The site on this Rhizobium acylphosphatase mixes acidic side chains with exposed hydrophobic ones, spread across helices and strands. A binder, here an antibody Fv, has to cover the greasy surface without leaving charges or backbone groups buried and unpaired. All structures and binding effects below are inferred by computation, not observed.

Target sequence: MTQRCERMVIDGALDSAALLPWVERHARKLGLEQTVCQADATRLILELTGPEELIDAMEIGCLLGPIDVWVDAIERSVKHG

Starting Fv: VH: QVQLQESGPGLVKPSETLSLTCSISGVSVSRLIKSWIRQSPGKGLEWIGYINRRGNAYYNPSLKSRLTISVDTSKNQFSLKITSVTAADTAVYYCASTEHGNGIMNVYWGQGTPVTVSS VL: EIVLTQSPATLSVSPGGRASLSCRASQSVSALFSWYQQKPGQAPRLVIYGTSIRATDISPRFSGSRSGTDFNLTISRMQSGDFAVYFCQQDYGHRITFGQGTKLEIK

Structure prediction before any mutation:
């Protein structure tokens, strides 16, 4: 089982109070460890730990997202420490 | 039913400006990520640029200095201008767009419009 | 720039057979990776997005996968409508690139 620690930067119109609870629930459903590093109205930065396939699923989930959230771009990078 | 349709001149003289419009029906242009792509026998599919739902434009770096993509929400259209064209800009030009939300993703393409750059 | 290298350039498959198309990215990319089908005189048609998710009305015979920077499209039980040119596409860092295409032709 290959584990990765990745940083995920999400840009968009992220001004919904439902977004952070949704992110936490979705990561939990996937079995990923998740930490919010930064969250404002246009940018959300997450740290995610788990299998690459599940981090891929998290990325797609965030893109399609909850109602009233508009995601414009997602970037991923491998995190050191 | 969402439809995209390219329009503009099919023949453009070298050094002039290529100007195309994408007309959209069935959805508001403001809900879409709006893209231009071109296709030529020598270079295949080449992304030109897109403008996101917040109005931020991102361009292919190789073309960036000559490109403008703009949106006219009142006409439900978006457009492409490429200045100082050469024979290398001869291609079929497509407008395309992405609509997503609620676990759904839709990608729409126009039928394509050929543009020839020639004297 | 991220370069997508497709192989093979041409693949010949009998009707009813199985096709496997490869696309390798020159560096790490995200799961926002798509496959398009294009027939002569037509715009490209989305087949797979998000690495492995079939677009609307796409047969379960189509599947996509990745291993690191290598992406694959598999088509089982090839039907006459599946013979076309296939392009991979990635979307990372506000940059979109396409592969050069694989022509899938009848044996």
């Amino acid at each position: 089982m290959t584990q990765r620690c990745e940083r995920m930067v999400i840009d968009g119109a992220l001004d919904s109070a439902a977004l952070l609870p949704w992110v936490e629930r979705h990561a939990r459903k996937l079995g990923l460890e998740q930490t919010v590093c930064q969250a404002d109205a246009t940018r959300l930065i997450l740290e995610l730990t788990g299998p690459e396939e599940l981090i891929d699923a998290m990325e797609i989930g965030c893109l399609l997202g909850p109602i009233d959230v508009w995601v414009d771009a997602i970037e991923r990078s491998v995190k050191h420490g | 039913q969402v439809q995209l349709q390219e329009s503009g001149p099919g023949l453009v003289k070298p050094s002039e400006t290529l100007s195309l419009t994408c007309s959209i029906s069935g959805v508001s242009v403001s809900r879409l990520i709006k893209s231009w792509i071109r296709q030529s026998p020598g270079k295949g599919l080449e992304w030109i640029g897109y403008i996101n739902r917040r109005g931020n434009a991102y361009y292919n770096p190789s073309l960036k200095s000559r490109l403008t993509i703009s949106v006219d929400t009142s006409k439900n259209q978006f457009s492409l201008k490429i200045t100082s064209v050469t024979a290398a800009d001869t291609a079929v030009y497509y407008c395309a767009s992405t609509e997503h939300g609620n676990g759904i993703m839709n990608v729409y393409w126009g039928q394509g419009t050929p543009v020839t750059v020639s004297s | 720039e991220i370069v997508l290298t497709q192989s093979p350039a041409t693949l010949s498959v009998s009707p009813g057979g199985r096709a496997s198309l490869s696309c390798r990215a020159s560096q790490s990319v995200s799961a926002l990776f798509s496959w398009y089908q294009q027939k002569p005189g037509q715009a490209p048609r989305l087949v797979i997005y998000g690495t492995s998710i079939r677009a609307t009305d796409i047969s379960p015979r189509f599947s996509g996968s990745r291993s690191g920077t290598d992406f694959n499209l598999t088509i089982s039980r090839m039907q006459s409508g599946d013979f076309a040119v296939y392009f991979c596409q990635q979307d990372y860092g506000h940059r979109i690139t396409f592969g050069q295409g694989t022509k899938l032709e009848i044996k």

Numbering runs sequentially along each chain, not by an antibody scheme. At the start, heavy-chain loops meet target W70, D72, L63 and L64, while the light chain covers the helix around target E59 and the strand residues E75 and R76.

## Variant 1

Looking at heavy-chain R54A with light-chain H94F, the predicted binding verdict is strongly unfavorable. In CDR-H2, R54 lies against target G12 and forms a salt bridge with D72, which alanine cannot do. H94, in CDR-L3, only grazes target A73 and E75. Losing the charge pair may matter, but the variant has no reliable pose to check.

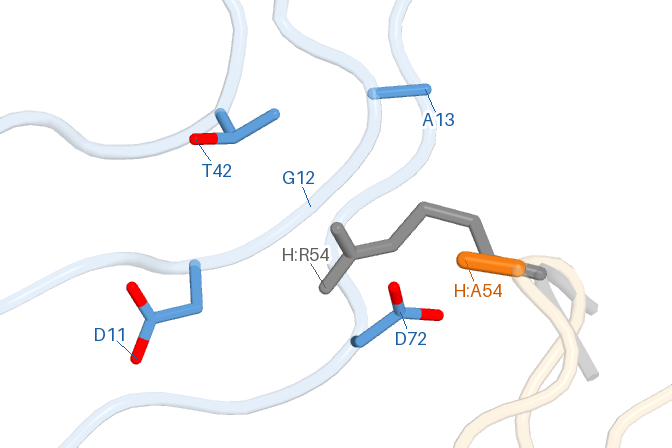
Heavy-chain R54A near target G12 and D72, with the old side chain gray, the new one orange and target residues blue. Dashes in these pictures mark polar contacts in a single prediction; the description keeps to bonds found in a majority of the models.

## Variant 2

Against the running best, heavy-chain G103M with light-chain I53M loses heavily on predicted affinity. G103, in CDR-H3, skims target L64 and G65, and I53, in CDR-L2, rests on target I60. Methionine may crowd the space glycine leaves, although the variant's placement is too uncertain to tell.

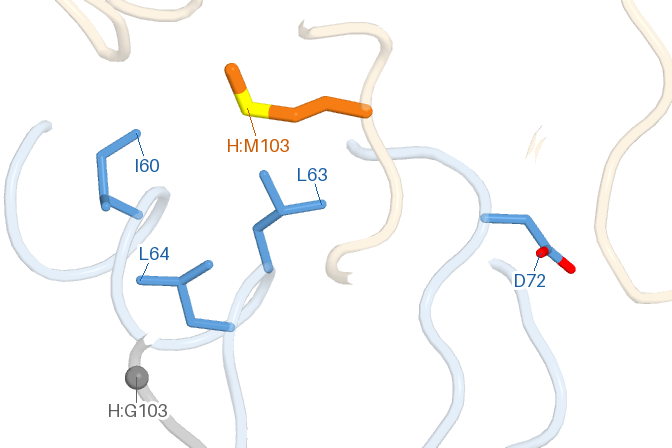
Heavy-chain G103M near target L63 and L64, with the variant overlaid on the earlier pose.

## Variant 3

Heavy-chain M105E with light-chain Y92S greatly hurts modelled binding. M105 covers target L64, while Y92 lies along target E75 and R76 and hydrogen-bonds to the R76 backbone. No dependable pose emerges. A charge beside leucine and the loss of a broad ring are both plausible costs.

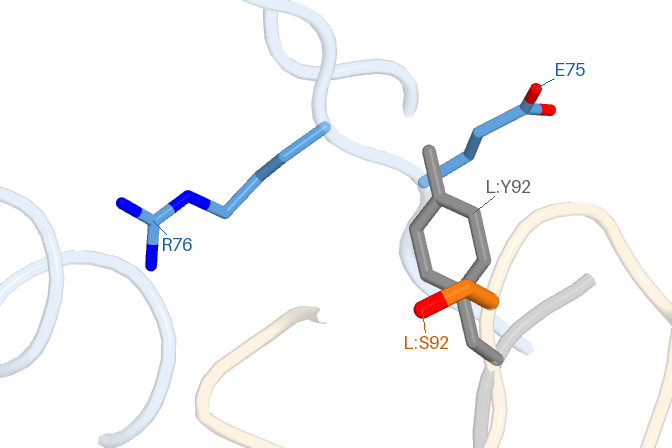
Light-chain Y92S beside target E75 and R76.

## Variant 4

The heavy-chain G101S, light-chain S30D mutant looks like a step backward in predicted binding. In CDR-L1, S30 hydrogen-bonds to target E59; aspartate instead puts a negative charge against that carboxylate, which probably repels it. Heavy-chain S101 keeps no steady contact where glycine brushed target L64, and neighboring N102 leaves target I67.

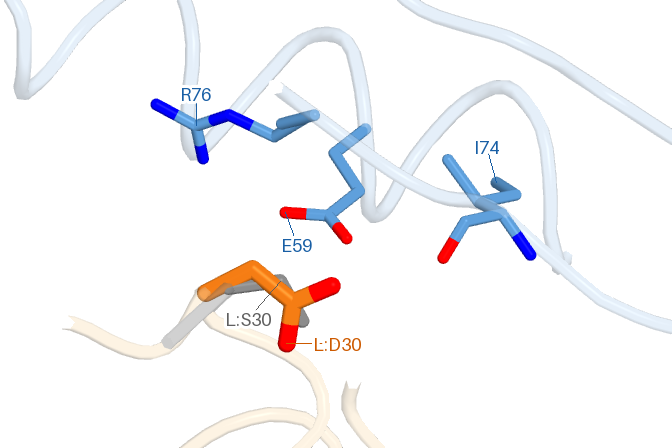
Light-chain S30D near target E59 and R76.

## Variant 5

With light-chain S30G and L32I, predicted engagement with the target intensifies. L32 touches only target E59, whereas I32 also reaches L63 and I74, spanning helix and strand. That better hydrophobic fit may outweigh two losses: G30 gives up the hydrogen bond to target E59, and light-chain I53 leaves target I60. Both mutations enter the running best.

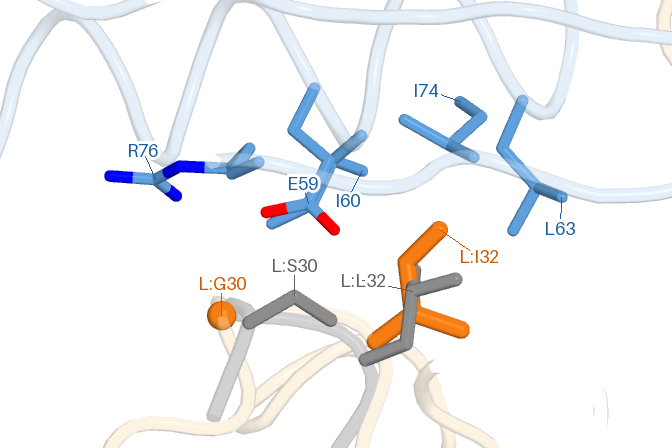
Light-chain L32I and S30G among target E59, L63, I74 and R76.

## Variant 6

For heavy-chain N102T with light-chain G30R, the computed verdict on binding is sharply unfavorable. In the running best, N102 hydrogen-bonds to the backbone of target L64, D68 and V69 and packs against I67 and W70. Branched threonine could distort that turn, and arginine at 30 would sit near target R76 as well as E59. Without a credible pose, both ideas remain guesses.

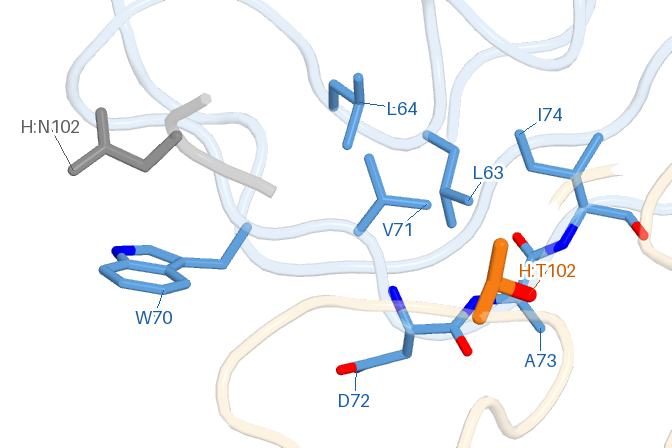
Heavy-chain N102T near target L64 and W70, with the variant overlaid on the earlier pose.

## Variant 7

Heavy-chain R53G with E99L roughly ties the running best on predicted affinity. Glycine surrenders R53's salt bridge to target D72, its hydrogen bond to the V71 backbone and most of its contact with W70. E99 hardly touches the target, and L99 has no steady contact. Heavy-chain H100 also loses its hold on target L63 and V71, but neighbors may compensate: I33 meets target W70, N52 bonds to D72 and R54 reaches A13. Neither mutation is kept.

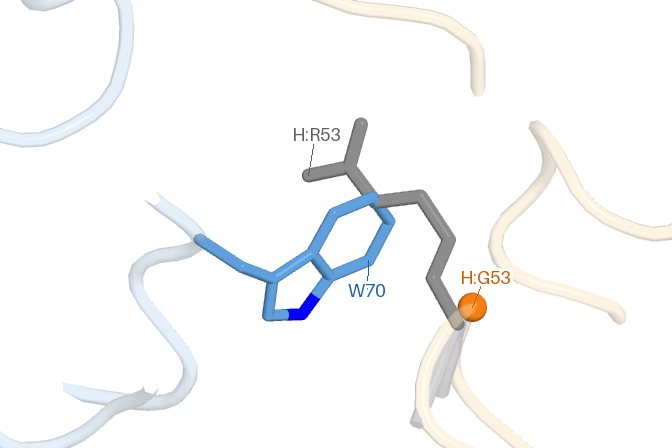
Heavy-chain R53G beside target W70, with the old binder overlaid on the new pose.

## Variant 8

Heavy-chain R53K with light-chain G30L hurts predicted binding. Lysine stays on target W70 but loses the bonds to V71 and D72, and heavy-chain H100 again lets go of target L63 and V71. Since variant 7 tolerates similar losses, suspicion falls partly on light-chain L30. It adds contact with target E59, I74 and R76, but may shield the charged pair from water.

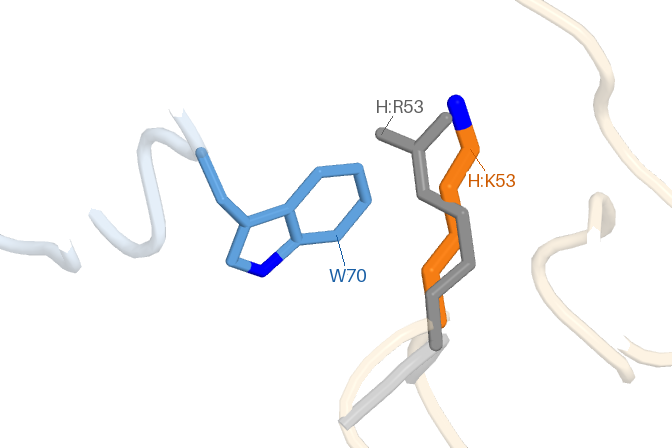
Heavy-chain R53K beside target W70, with the old binder overlaid on the new pose.

## Variant 9

The heavy-chain N102Y, light-chain G50L mutant looks like a long step backward in modelled binding. Tyrosine replaces the asparagine that bonds to the target backbone, and leucine replaces a CDR-L2 glycine just touching target I60. Either could be too bulky; no trustworthy pose is available to distinguish them.

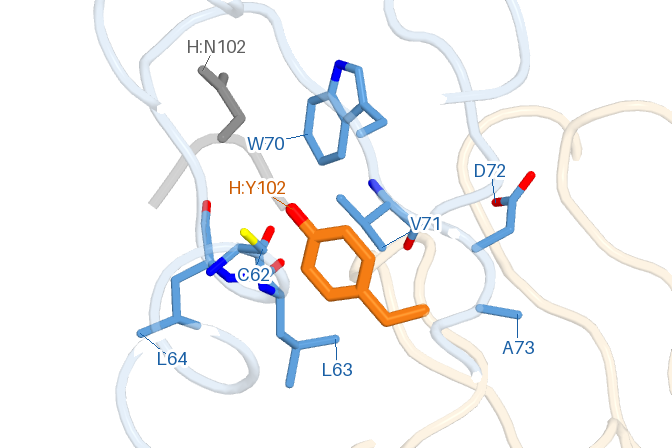
Heavy-chain N102Y near target L63, L64 and W70, with the variant overlaid on the earlier pose.

## Variant 10

With heavy-chain I33K and H100R, engagement is predicted to strengthen. Position 33, in CDR-H1, shifts from target D72 to W70. R100 keeps histidine's contact with target L63 and its bond to the V71 backbone, while trading D72 for L64 and W70. Long cationic side chains can suit an aromatic ring amid acidic surface, which may explain the gain. Heavy-chain R53 loses its bonds to target V71 and D72, but N52 bonds to D72 and light-chain Y49 meets target L64. The running best takes both mutations.

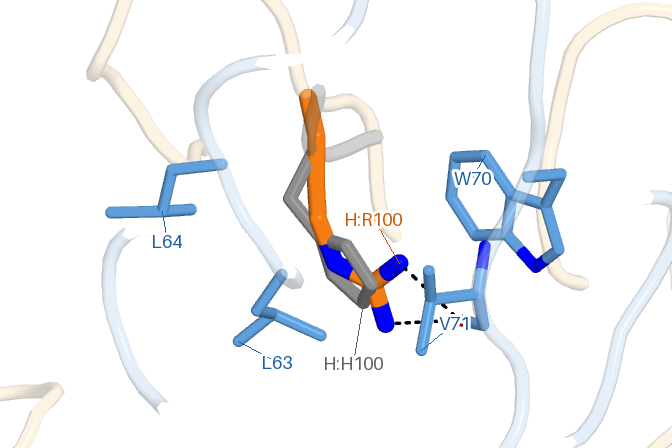
Heavy-chain H100R among target L63, L64, W70 and V71, with the old binder overlaid on the new pose.

## Variant 11

Looking at heavy-chain R53I with light-chain A31Y, the predicted verdict is neutral. Isoleucine rests on target W70 as arginine does. Y31 repeats alanine's contacts with target D56 and I60 and its backbone hydrogen bond to E59, so the ring finds no new partner. Heavy-chain Y58 gains a bond to target D72 without a clear net benefit, and the running best stands.

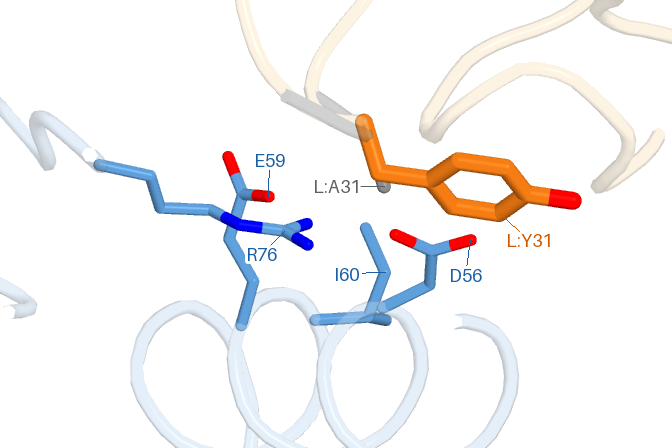
Light-chain A31Y near target D56, E59 and I60.

## Variant 12

Heavy-chain N52R with light-chain Y92W loses badly on computed affinity. R52 turns a hydrogen bond with target D72 into a salt bridge, and W92 retains tyrosine's contacts with target E75 and R76. These local contacts do not explain the drop. Heavy-chain K33 leaves target W70 and light-chain Y49 leaves target L64, hinting that larger side chains unsettle the fit.

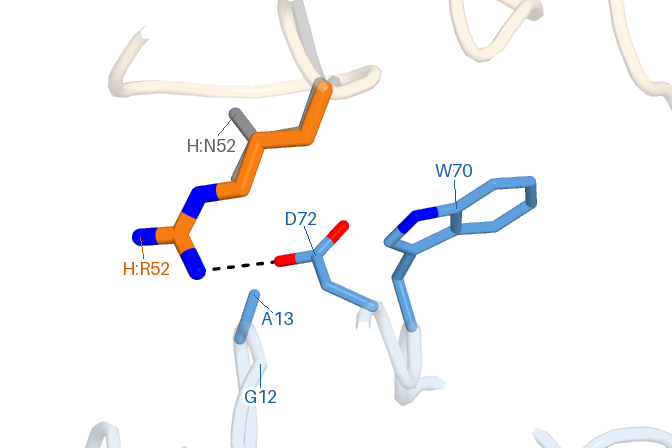
Heavy-chain N52R near target W70 and D72.

## Variant 13

Light-chain D91H with H94Y helps predicted binding. D91 sits at the edge of target D72, acid near acid; histidine removes that charge and hydrogen-bonds to the D72 backbone. Y94 keeps the bond to target D11 and the contact with A73 that H94 makes by this stage, and adds packing on D11. Heavy-chain Y50 and Y58 also bond to target D72, suggesting that the acid is now better accommodated. Both mutations are carried forward.

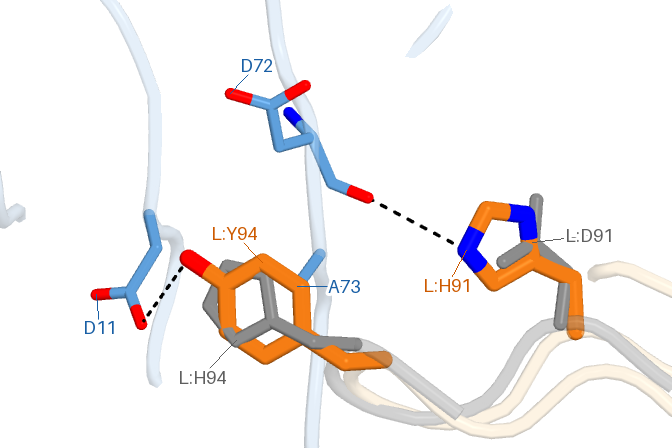
Light-chain H94Y and D91H near target D11, D72 and A73.

## Variant 14

The heavy-chain R53Y, light-chain I32H mutant looks like a major setback for predicted binding. H32 keeps only target L63, losing E59 and I74, so a polar ring seems a poor substitute for isoleucine. Y53 stays on target W70 but drops arginine's current bond to the V69 backbone. Heavy-chain Y50 and Y58 lose their bonds to target D72, and N102 its bond to L64.

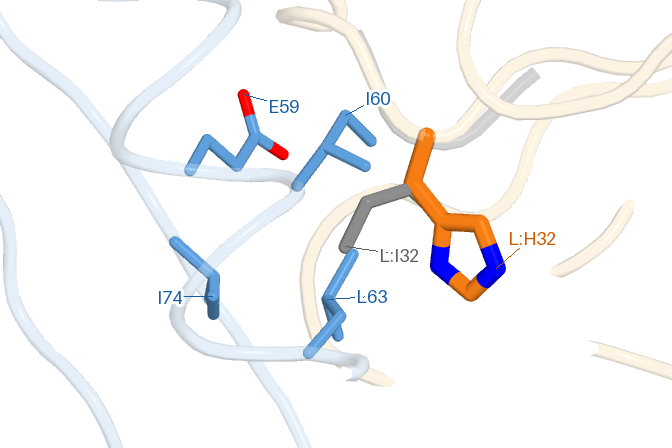
Light-chain I32H among target E59, L63 and I74.

## Variant 15

With heavy-chain G103D and light-chain Y92K, modelled engagement fades. G103 now makes a backbone-to-backbone hydrogen bond with target L64, whereas aspartate holds no steady contact. K92 still touches target E75 but loses the bond to the R76 backbone. Light-chain R95 gains a salt bridge to target E75, apparently too little to offset these losses and heavy-chain ones at target V69, W70 and D72.

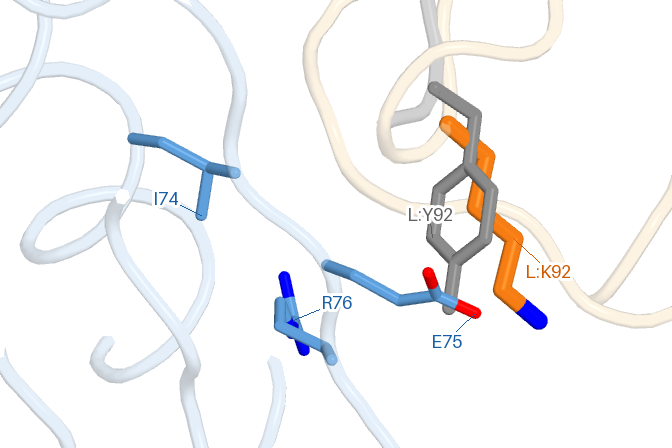
Light-chain Y92K near target E75 and R76.

## What the target wants

Variant 13 is the best design overall, with a confidently modelled interface and much better predicted binding than the start. It carries heavy-chain I33K and H100R and light-chain S30G, L32I, D91H and H94Y.

Final Fv: VH: QVQLQESGPGLVKPSETLSLTCSISGVSVSRLKKSWIRQSPGKGLEWIGYINRRGNAYYNPSLKSRLTISVDTSKNQFSLKITSVTAADTAVYYCASTERGNGIMNVYWGQGTPVTVSS VL: EIVLTQSPATLSVSPGGRASLSCRASQSVGAIFSWYQQKPGQAPRLVIYGTSIRATDISPRFSGSRSGTDFNLTISRMQSGDFAVYFCQQHYGYRITFGQGTKLEIK

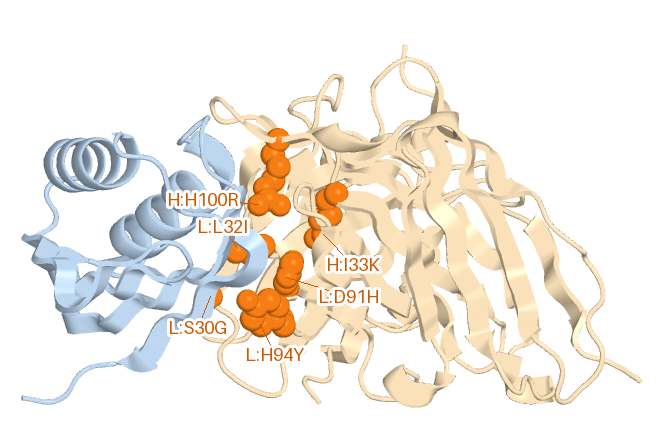
The final complex, with the target pale blue, the binder pale orange and side chains that differ from the start as orange spheres.

Mutations come in pairs, so individual credit is inferred. The predictions favor long cationic side chains at heavy-chain 33 and 100 against target W70, and a branched hydrophobe at light-chain 32 between target L63 and I74. Around target D72 they favor neutral hydrogen-bonding groups: heavy-chain Y50, N52 and Y58 and light-chain H91. Tyrosines at light-chain 92 and 94 follow the target strands.

They also favor keeping heavy-chain N102 and G103, whose backbones pair with target L64, and a small light-chain residue 30. Heavy-chain R54 and the untested light-chain framework R66 supply salt bridges, to target D15 and to E52 and D56 respectively. Heavy-chain 53 and light-chain 31 appear more forgiving. The modelled results argue against acids near target E59, D72 or L64, extra bulk in the CDR-H3 turn, and assuming that a new salt bridge will repay lost packing.